# Substitutions in a nanobody designed against a bacterial cytidine deaminase

The binder covers a surface of bacterial cytidine deaminase made of loops and short stretches of strand, where lysines and arginines lie among acidic and hydrophobic side chains. All structures and binding effects described here come from computation, not from laboratory measurement.

Target sequence: MDIKKDNAMYMEIALLTSKRSYAKRLKVGCVIVKNHSIISFGWNGMPTGYDNCCEDEVDGKLITKPEVQHAELNAIAKLAQNGYSSEGAKIFITHSPCLHCSLLIQKCGIKEVYYHTTYRSSDGLEFLKKSGIKVEQL

Starting nanobody (VHH) sequence: QVQLVESGGGLVQSGDSLRLSCTASGRTSSIGGMGWYRQAPGKRRELVADILVGKPPEYADSVKGRFTISRDNTKDTVYLQMNSLKPEDTAVYYCNAEIDYGKKNYWGKGTQVTVSS

Computed backbone of the complex, before any changes:
């Protein structure tokens, strides 16, 4: 079993998943893995039943709508909807999680967090590390 | 909670170069992107260039090849190098910083750039 090759593959899948996002400002992808299987995935976007446009133009700038959900939230919510447990799981995220998503990740019993790109919010990563969760940049 | 201070504006001649800088202060740890916008008299504010964490810089078509945006990761500072300036570049240039993938935005007071023929 080559854990490094497996983790690299799952991050590539998260990167591919991010391309499904309609967000123009930033496309984020997420994959949740348990027992060598992908048990969920998600990308940032508008809620089900809403138009897919993620931004409004205000003062010449595209501003992300408040209803846009983070990839992590969408991936975790699918587990709840489908009746699967993330206890002991790994999560692969294209961008480092914010504090709110990190609190959710910890509460769901996820034990390992992998991210590709650092977003400048560091308090989520610090919370995860203090909680005894493995955090690694790939 | 984030304050932005622009500097480097001024009066220059057509063909000259100018470098703008913008420094963020306050709760800057959450900033995910910074950028430059401009507004000429009687016109809407428009994107000039921005740089988001994890993405290559983006530029308005009117400035591609002449302007370069860069960011100093250690100082929460973004720069705009403006080369081959034209009278059409005359505007107030505003710095922007965004948090939470663009849901929260902060603006500077702007710096005037005037390009004479």
């Amino acid at each position: 079993m080559d854990i490094k090759k497996d983790n690299a593959m799952y991050m590539e899948i998260a990167l591919l998943t991010s391309k499904r996002s309609y967000a123009k400002r930033l496309k984020v992808g997420c994959v949740i893995v348990k027992n060598h299987s992908i048990i969920s995935f998600g990308w940032n976007g508008m809620p089900t039943g809403y138009d897919n446009c993620c931004e409004d133009e205000v003062d010449g700038k595209l501003i992300t709508k408040p209803e846009v959900q983070h990839a992590e939230l969408n991936a975790i919510a699918k587990l709840a909807q489908n009746g699967y447990s993330s206890e002991g799981a790994k999560i692969f995220i294209t961008h480092s999680p914010c504090l709110h998503c990190s609190l959710l990740i910890q509460k769901c019993g996820i034990k390992e967090v992998y991210y590709h790109t650092t977003y400048r919010s560091s308090d989520g990563l610090e919370f995860l590390k203090k909680s005894g969760i493995k955090v690694e940049q790939l | 909670q984030v304050q932005l201070v622009e500097s480097g504006g001024g009066l220059v001649q057509s063909g000259d170069s100018l470098r703008l800088s913008c420094t963020a202060s306050g709760r800057t740890s959450s900033i995910g992107g910074m950028g430059w916008y401009r507004q000429a008299p009687g016109k809407r504010r428009e994107l000039v260039a921005d740089i988001l964490v994890g993405k290559p810089p983006e530029y308005a078509d009117s400035v591609k090849g002449r302007f370069t945006i860069s960011r100093d990761n250690t100082k929460d500072t973004v720069y705009l190098q403006m080369n081959s300036l034209k009278p059409e570049d005359t505007a107030v240039y505003y710095c922007n910083a965004e948090i939470d993938y663009g849901k929260k935005n902060y603006w500077g007071k702007g710096t005037q750039v005037t390009v004479s023929s």

Numbering is sequential along each chain rather than by an antibody scheme. Each mutant carries one substitution and is compared with the running best, initially the starting design.

## CDR2 and CDR3 contacts

The first mutant changes E to N at position 98 of the binder, a CDR3 glutamate that forms salt bridges with target R25 and K61. In silico, this should sharply lower affinity. No reliable binding pose emerges, probably because a shorter, neutral amide cannot balance these positive charges.

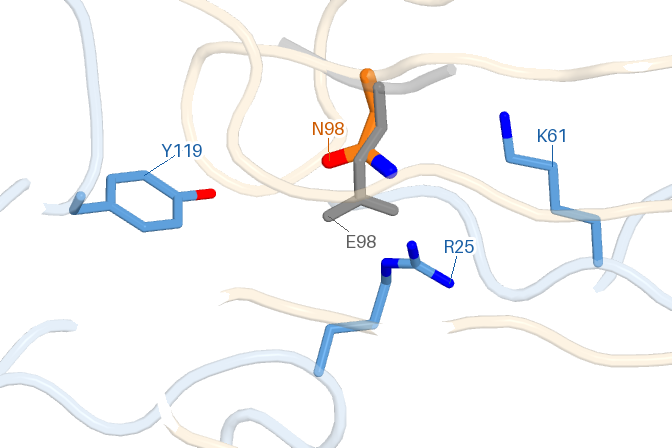
E to N at position 98 near R25, K61 and Y119, with the old side chain gray, the new one orange and target residues blue. Dashes in these pictures mark polar contacts in a single prediction; the text counts only contacts that most of the models share.

In CDR2, D to G at position 50 removes another salt-bridge partner of target R25. This makes for a far worse predicted binder. The model cannot place it with confidence, suggesting that the arginine needs this carboxylate as well as that of binder E98.

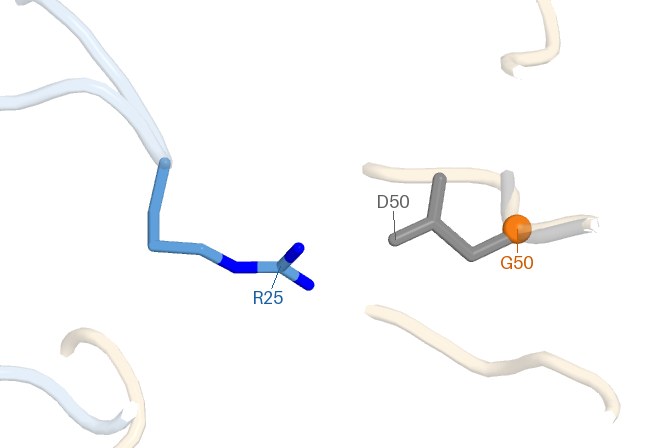
D to G at position 50 near target R25, with the mutant laid onto the earlier design's pose.

Also in CDR2, G to P at position 54 replaces a residue that just grazes target T117. Predicted binding is worse than that of the running best. The proline rests against target H95 and T117, while binder S29 changes its hydrogen bonding to target S121. Proline's restricted backbone may cost more than the added packing returns.

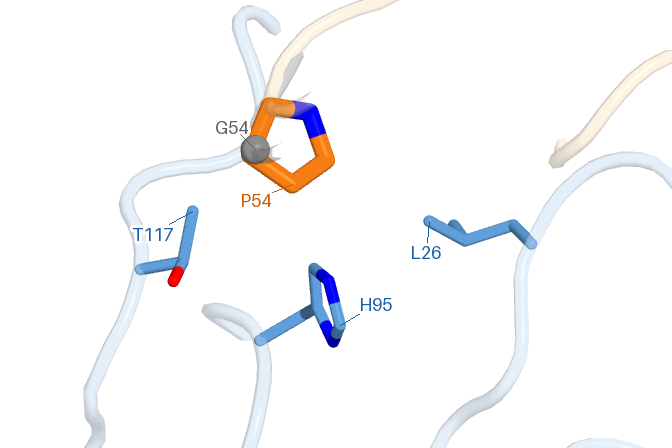
G to P at position 54 near target L26, H95 and T117.

The substitution N to Q at position 105 lengthens a CDR3 amide that hydrogen-bonds to target K61 and lies against both K61 and I63. In silico, it should greatly reduce affinity. The pose becomes uncertain although the functional group is unchanged, so the fit probably depends on asparagine's shorter reach.

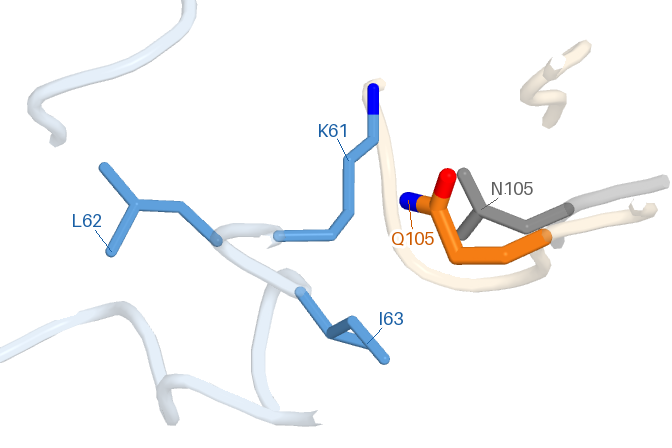
N to Q at position 105 near target K61, L62 and I63.

Nearby, G to S at position 102 alters a CDR3 residue that pairs backbone to backbone with target T64. The result is a much poorer predicted binder, with no dependable pose. The pairing may need a conformation, or a close approach, that glycine allows most easily.

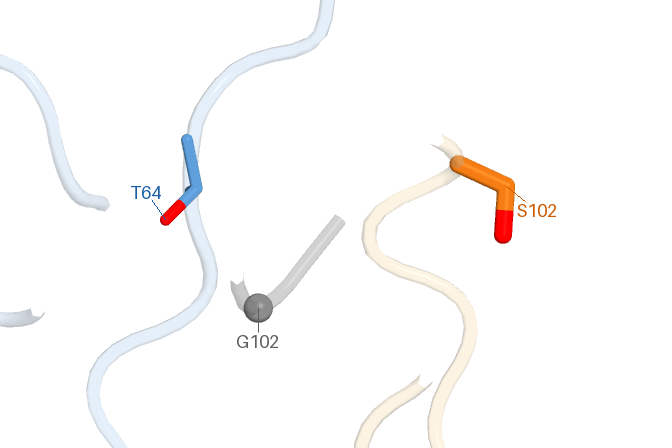
G to S at position 102 near target T64, with the mutant superposed on the earlier design's pose.

The next mutant, D to W at position 50, puts a large aromatic ring in place of the aspartate paired with target R25. Computed binding is far worse than that of the running best, and the complex is poorly defined. Tryptophan can stack on arginine, but here that apparently does not replace the charge.

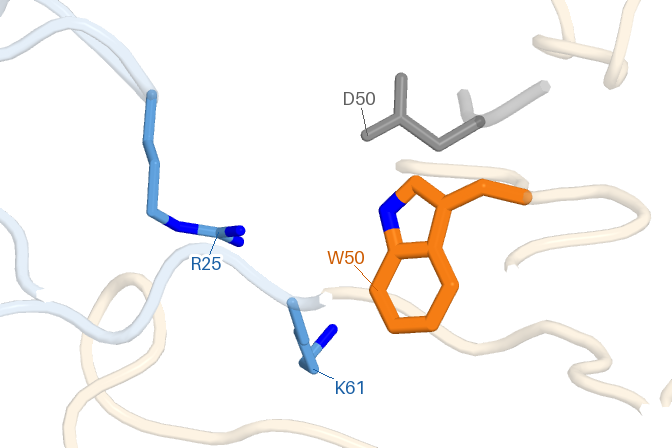
D to W at position 50 near target R25 and K61.

With D to S at position 50, the same salt-bridging aspartate becomes a small hydroxyl side chain. In silico, this should lower affinity steeply. Again no trustworthy pose appears. Glycine, tryptophan and serine differ widely in size and polarity, so the missing negative charge is the likeliest common cause.

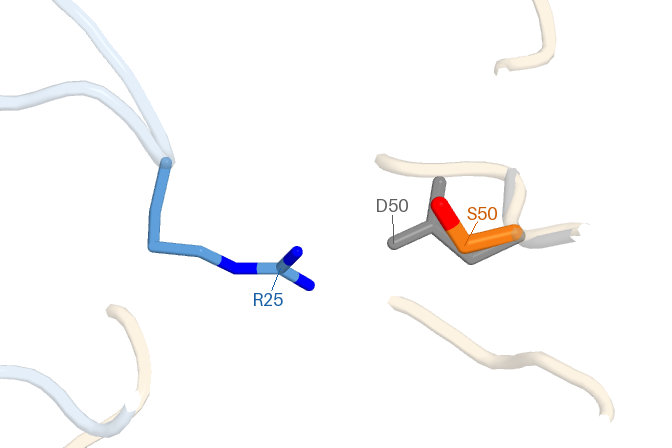
D to S at position 50 near target R25, with the mutant laid onto the earlier design's pose.

## The CDR1 edge and the CDR3 loop

In CDR1, G to L at position 32 adds bulk where the binder only brushes target Y119. This makes for an essentially unchanged binder in the prediction. The leucine lightly touches target L26 instead. Binder Y37 gains a hydrogen bond to target K61, but binder S29 loses its backbone bond to target S121 and binder Y101 leaves target Y119. These and other shifts may roughly cancel.

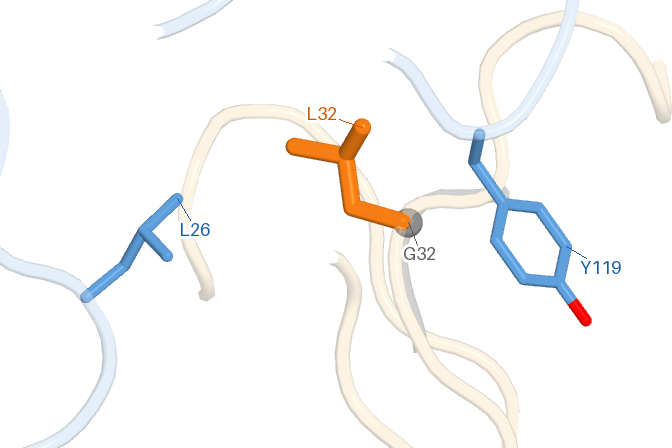
G to L at position 32 near target L26 and Y119.

In CDR3, N to H at position 96 replaces an amide that lies against target K61 and hydrogen-bonds to it. Modelled binding falls far below that of the running best, with no convincing pose. The ring may fit poorly among the binder side chains surrounding this lysine.

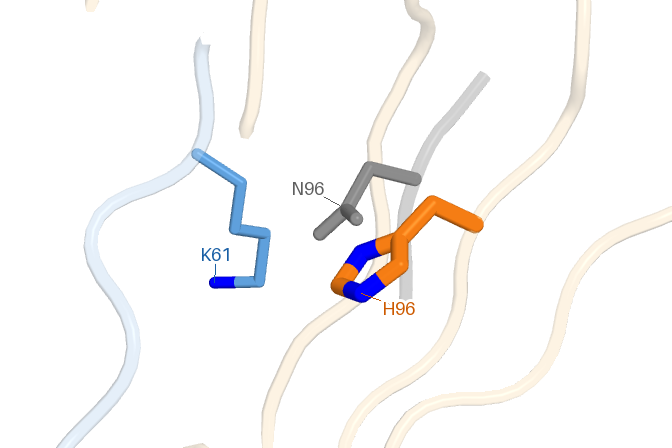
N to H at position 96 near target K61.

The substitution Y to Q at position 101 removes a CDR3 ring that packs against target L26, V28, H70 and Y119, at a residue that also makes backbone hydrogen bonds with target T64 and Y119. In silico, it should raise affinity, and this mutant becomes the running best. Glutamine keeps the L26, H70 and T64 contacts but gives up V28 and Y119. Binder V53 now reaches target T117, while binder S29 loses its backbone bond to target S121. The contacts do not clearly explain the gain, though a slender, flexible side chain may suit this site better than a ring.

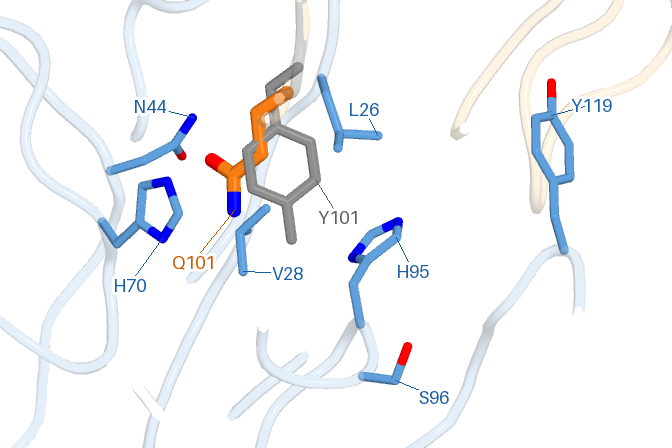
Y to Q at position 101 near target L26, V28, N44, H70, H95, S96 and Y119.

With Q101 in place, E to R at position 98 reverses the charge that bridges target R25 and K61. This makes for a far weaker predicted binder. It has no reliable pose, consistent with repulsion between the new arginine and those basic residues.

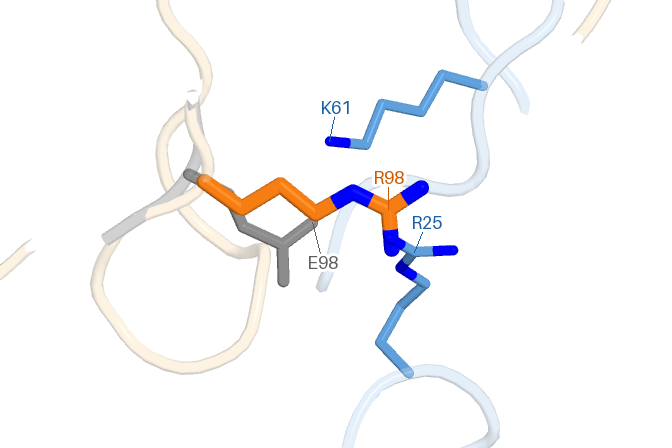
E to R at position 98 near target R25 and K61, with the mutant superposed on the earlier design's pose.

The substitution N to D at position 96 turns the amide beside target K61 into a carboxylate. Predicted binding is worse than that of the running best. The aspartate forms a salt bridge with K61, but binder N105 loses its hydrogen bond to that lysine. Together with the histidine result, this suggests that the arrangement around K61 is easily disturbed, even by a complementary charge.

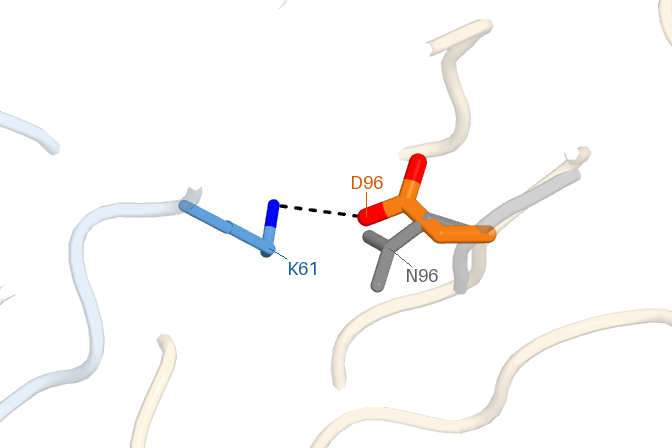
N to D at position 96 near target K61.

## CDR contacts around target R120, R25 and H70

In CDR1, S to G at position 29 removes a side chain from a residue that, in the running best, only skims target R120, S121, S122 and D123. In silico, this should raise affinity, and the mutant takes over as the running best. The glycine forms backbone-to-backbone hydrogen bonds with R120 and S121, probably because it lets the loops approach more closely.

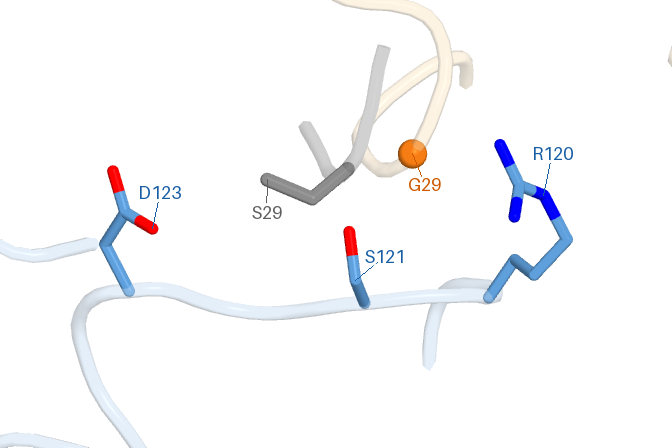
S to G at position 29 near target R120, S121 and D123.

On the design carrying G29 and Q101, E to D at position 98 shortens the acid paired with target R25 and K61. This makes for a worse predicted binder, although the salt bridges persist and the aspartate also packs against K61. The penalty is milder than with asparagine or arginine, suggesting that charge matters most and that glutamate's length improves the geometry.

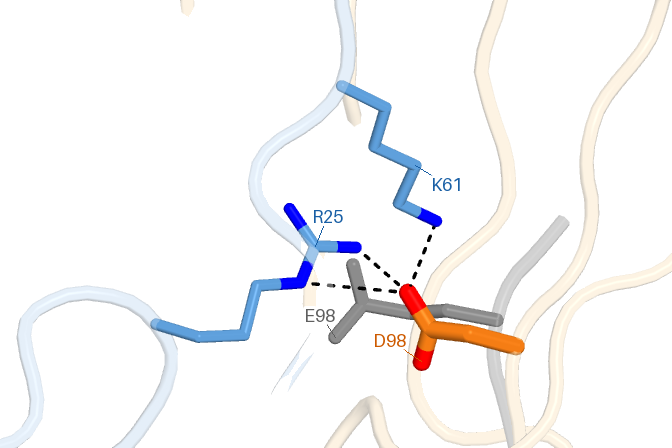
E to D at position 98 near target R25 and K61.

The substitution Q to H at position 101 replaces the glutamine that rests on target L26 and H70 and bonds through the backbone to target T64. Computed binding is far worse than that of the running best. Histidine keeps these contacts, but binder T28 loses a hydrogen bond to target R120 and binder V53 leaves target T117. As with tyrosine, a rigid ring may seat the binder less well, though the contacts hardly account for so large a drop.

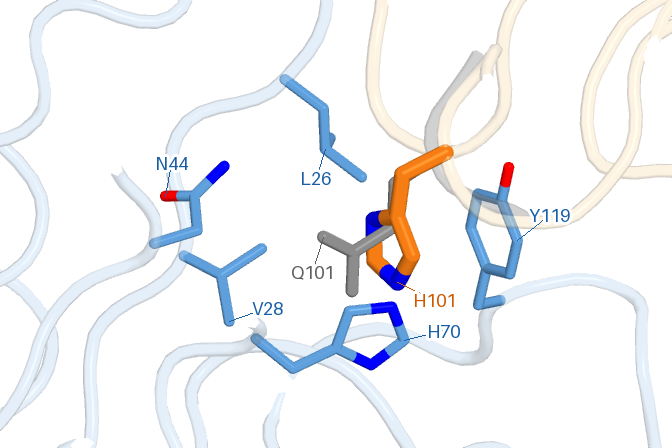
Q to H at position 101 near target L26, V28, N44, H70 and Y119.

In CDR2, L to I at position 52 moves the branch point of a side chain lying against target R25. In silico, this should increase affinity, and the substitution is kept. Isoleucine still packs on R25, and binder Q101 gains a hydrogen bond to target N44. The benefit may therefore be indirect, arising from a small shift in how the loops sit.

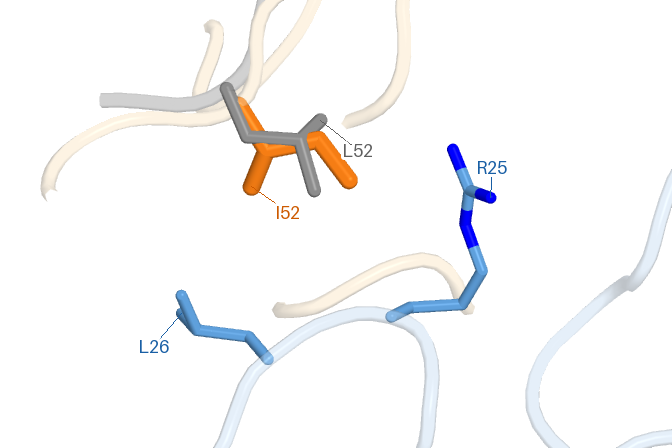
L to I at position 52 near target R25 and L26.

## The complete interface

The best design overall combines S to G at position 29, L to I at position 52 and Y to Q at position 101. It is predicted to bind far better than the starting design, with a confidently modelled interface.

Final nanobody sequence: QVQLVESGGGLVQSGDSLRLSCTASGRTGSIGGMGWYRQAPGKRRELVADIIVGKPPEYADSVKGRFTISRDNTKDTVYLQMNSLKPEDTAVYYCNAEIDQGKKNYWGKGTQVTVSS

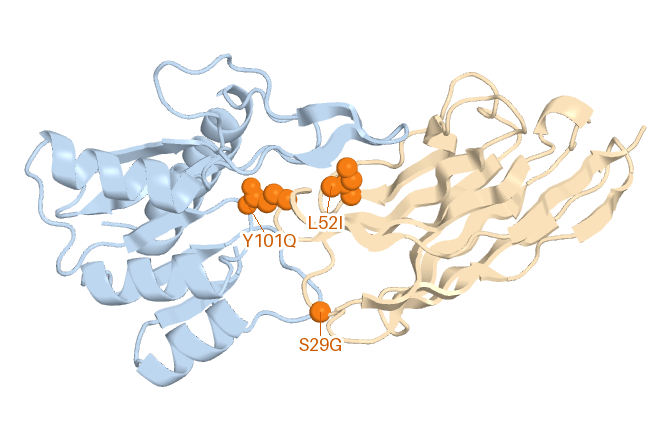
The whole final complex, with the target pale blue, the binder pale orange and side chains that differ from the start as orange spheres.

The predictions favor a binder organized around target R25 and K61. Aspartate at position 50 pairs with R25, glutamate at 98 bridges both, and asparagines at 96 and 105 lie against K61. Isoleucine is preferred to leucine at 52, beside R25. At 101, a flexible glutamine reaching target L26, N44 and H70 is favored over tyrosine or histidine. Glycine suits positions 29 and 102, where the binder's backbone pairs with target R120 and S121 and with T64, respectively. Binder R44 and D76 add salt bridges with target E57 and R120, but neither was varied.

Leucine at 32 brings no predicted advantage. The changes to avoid, according to the predictions, are loss of the negative charge at 50 or 98, a shorter acid at 98, a ring or an acid at 96, a longer amide at 105, serine at 102 and proline at 54.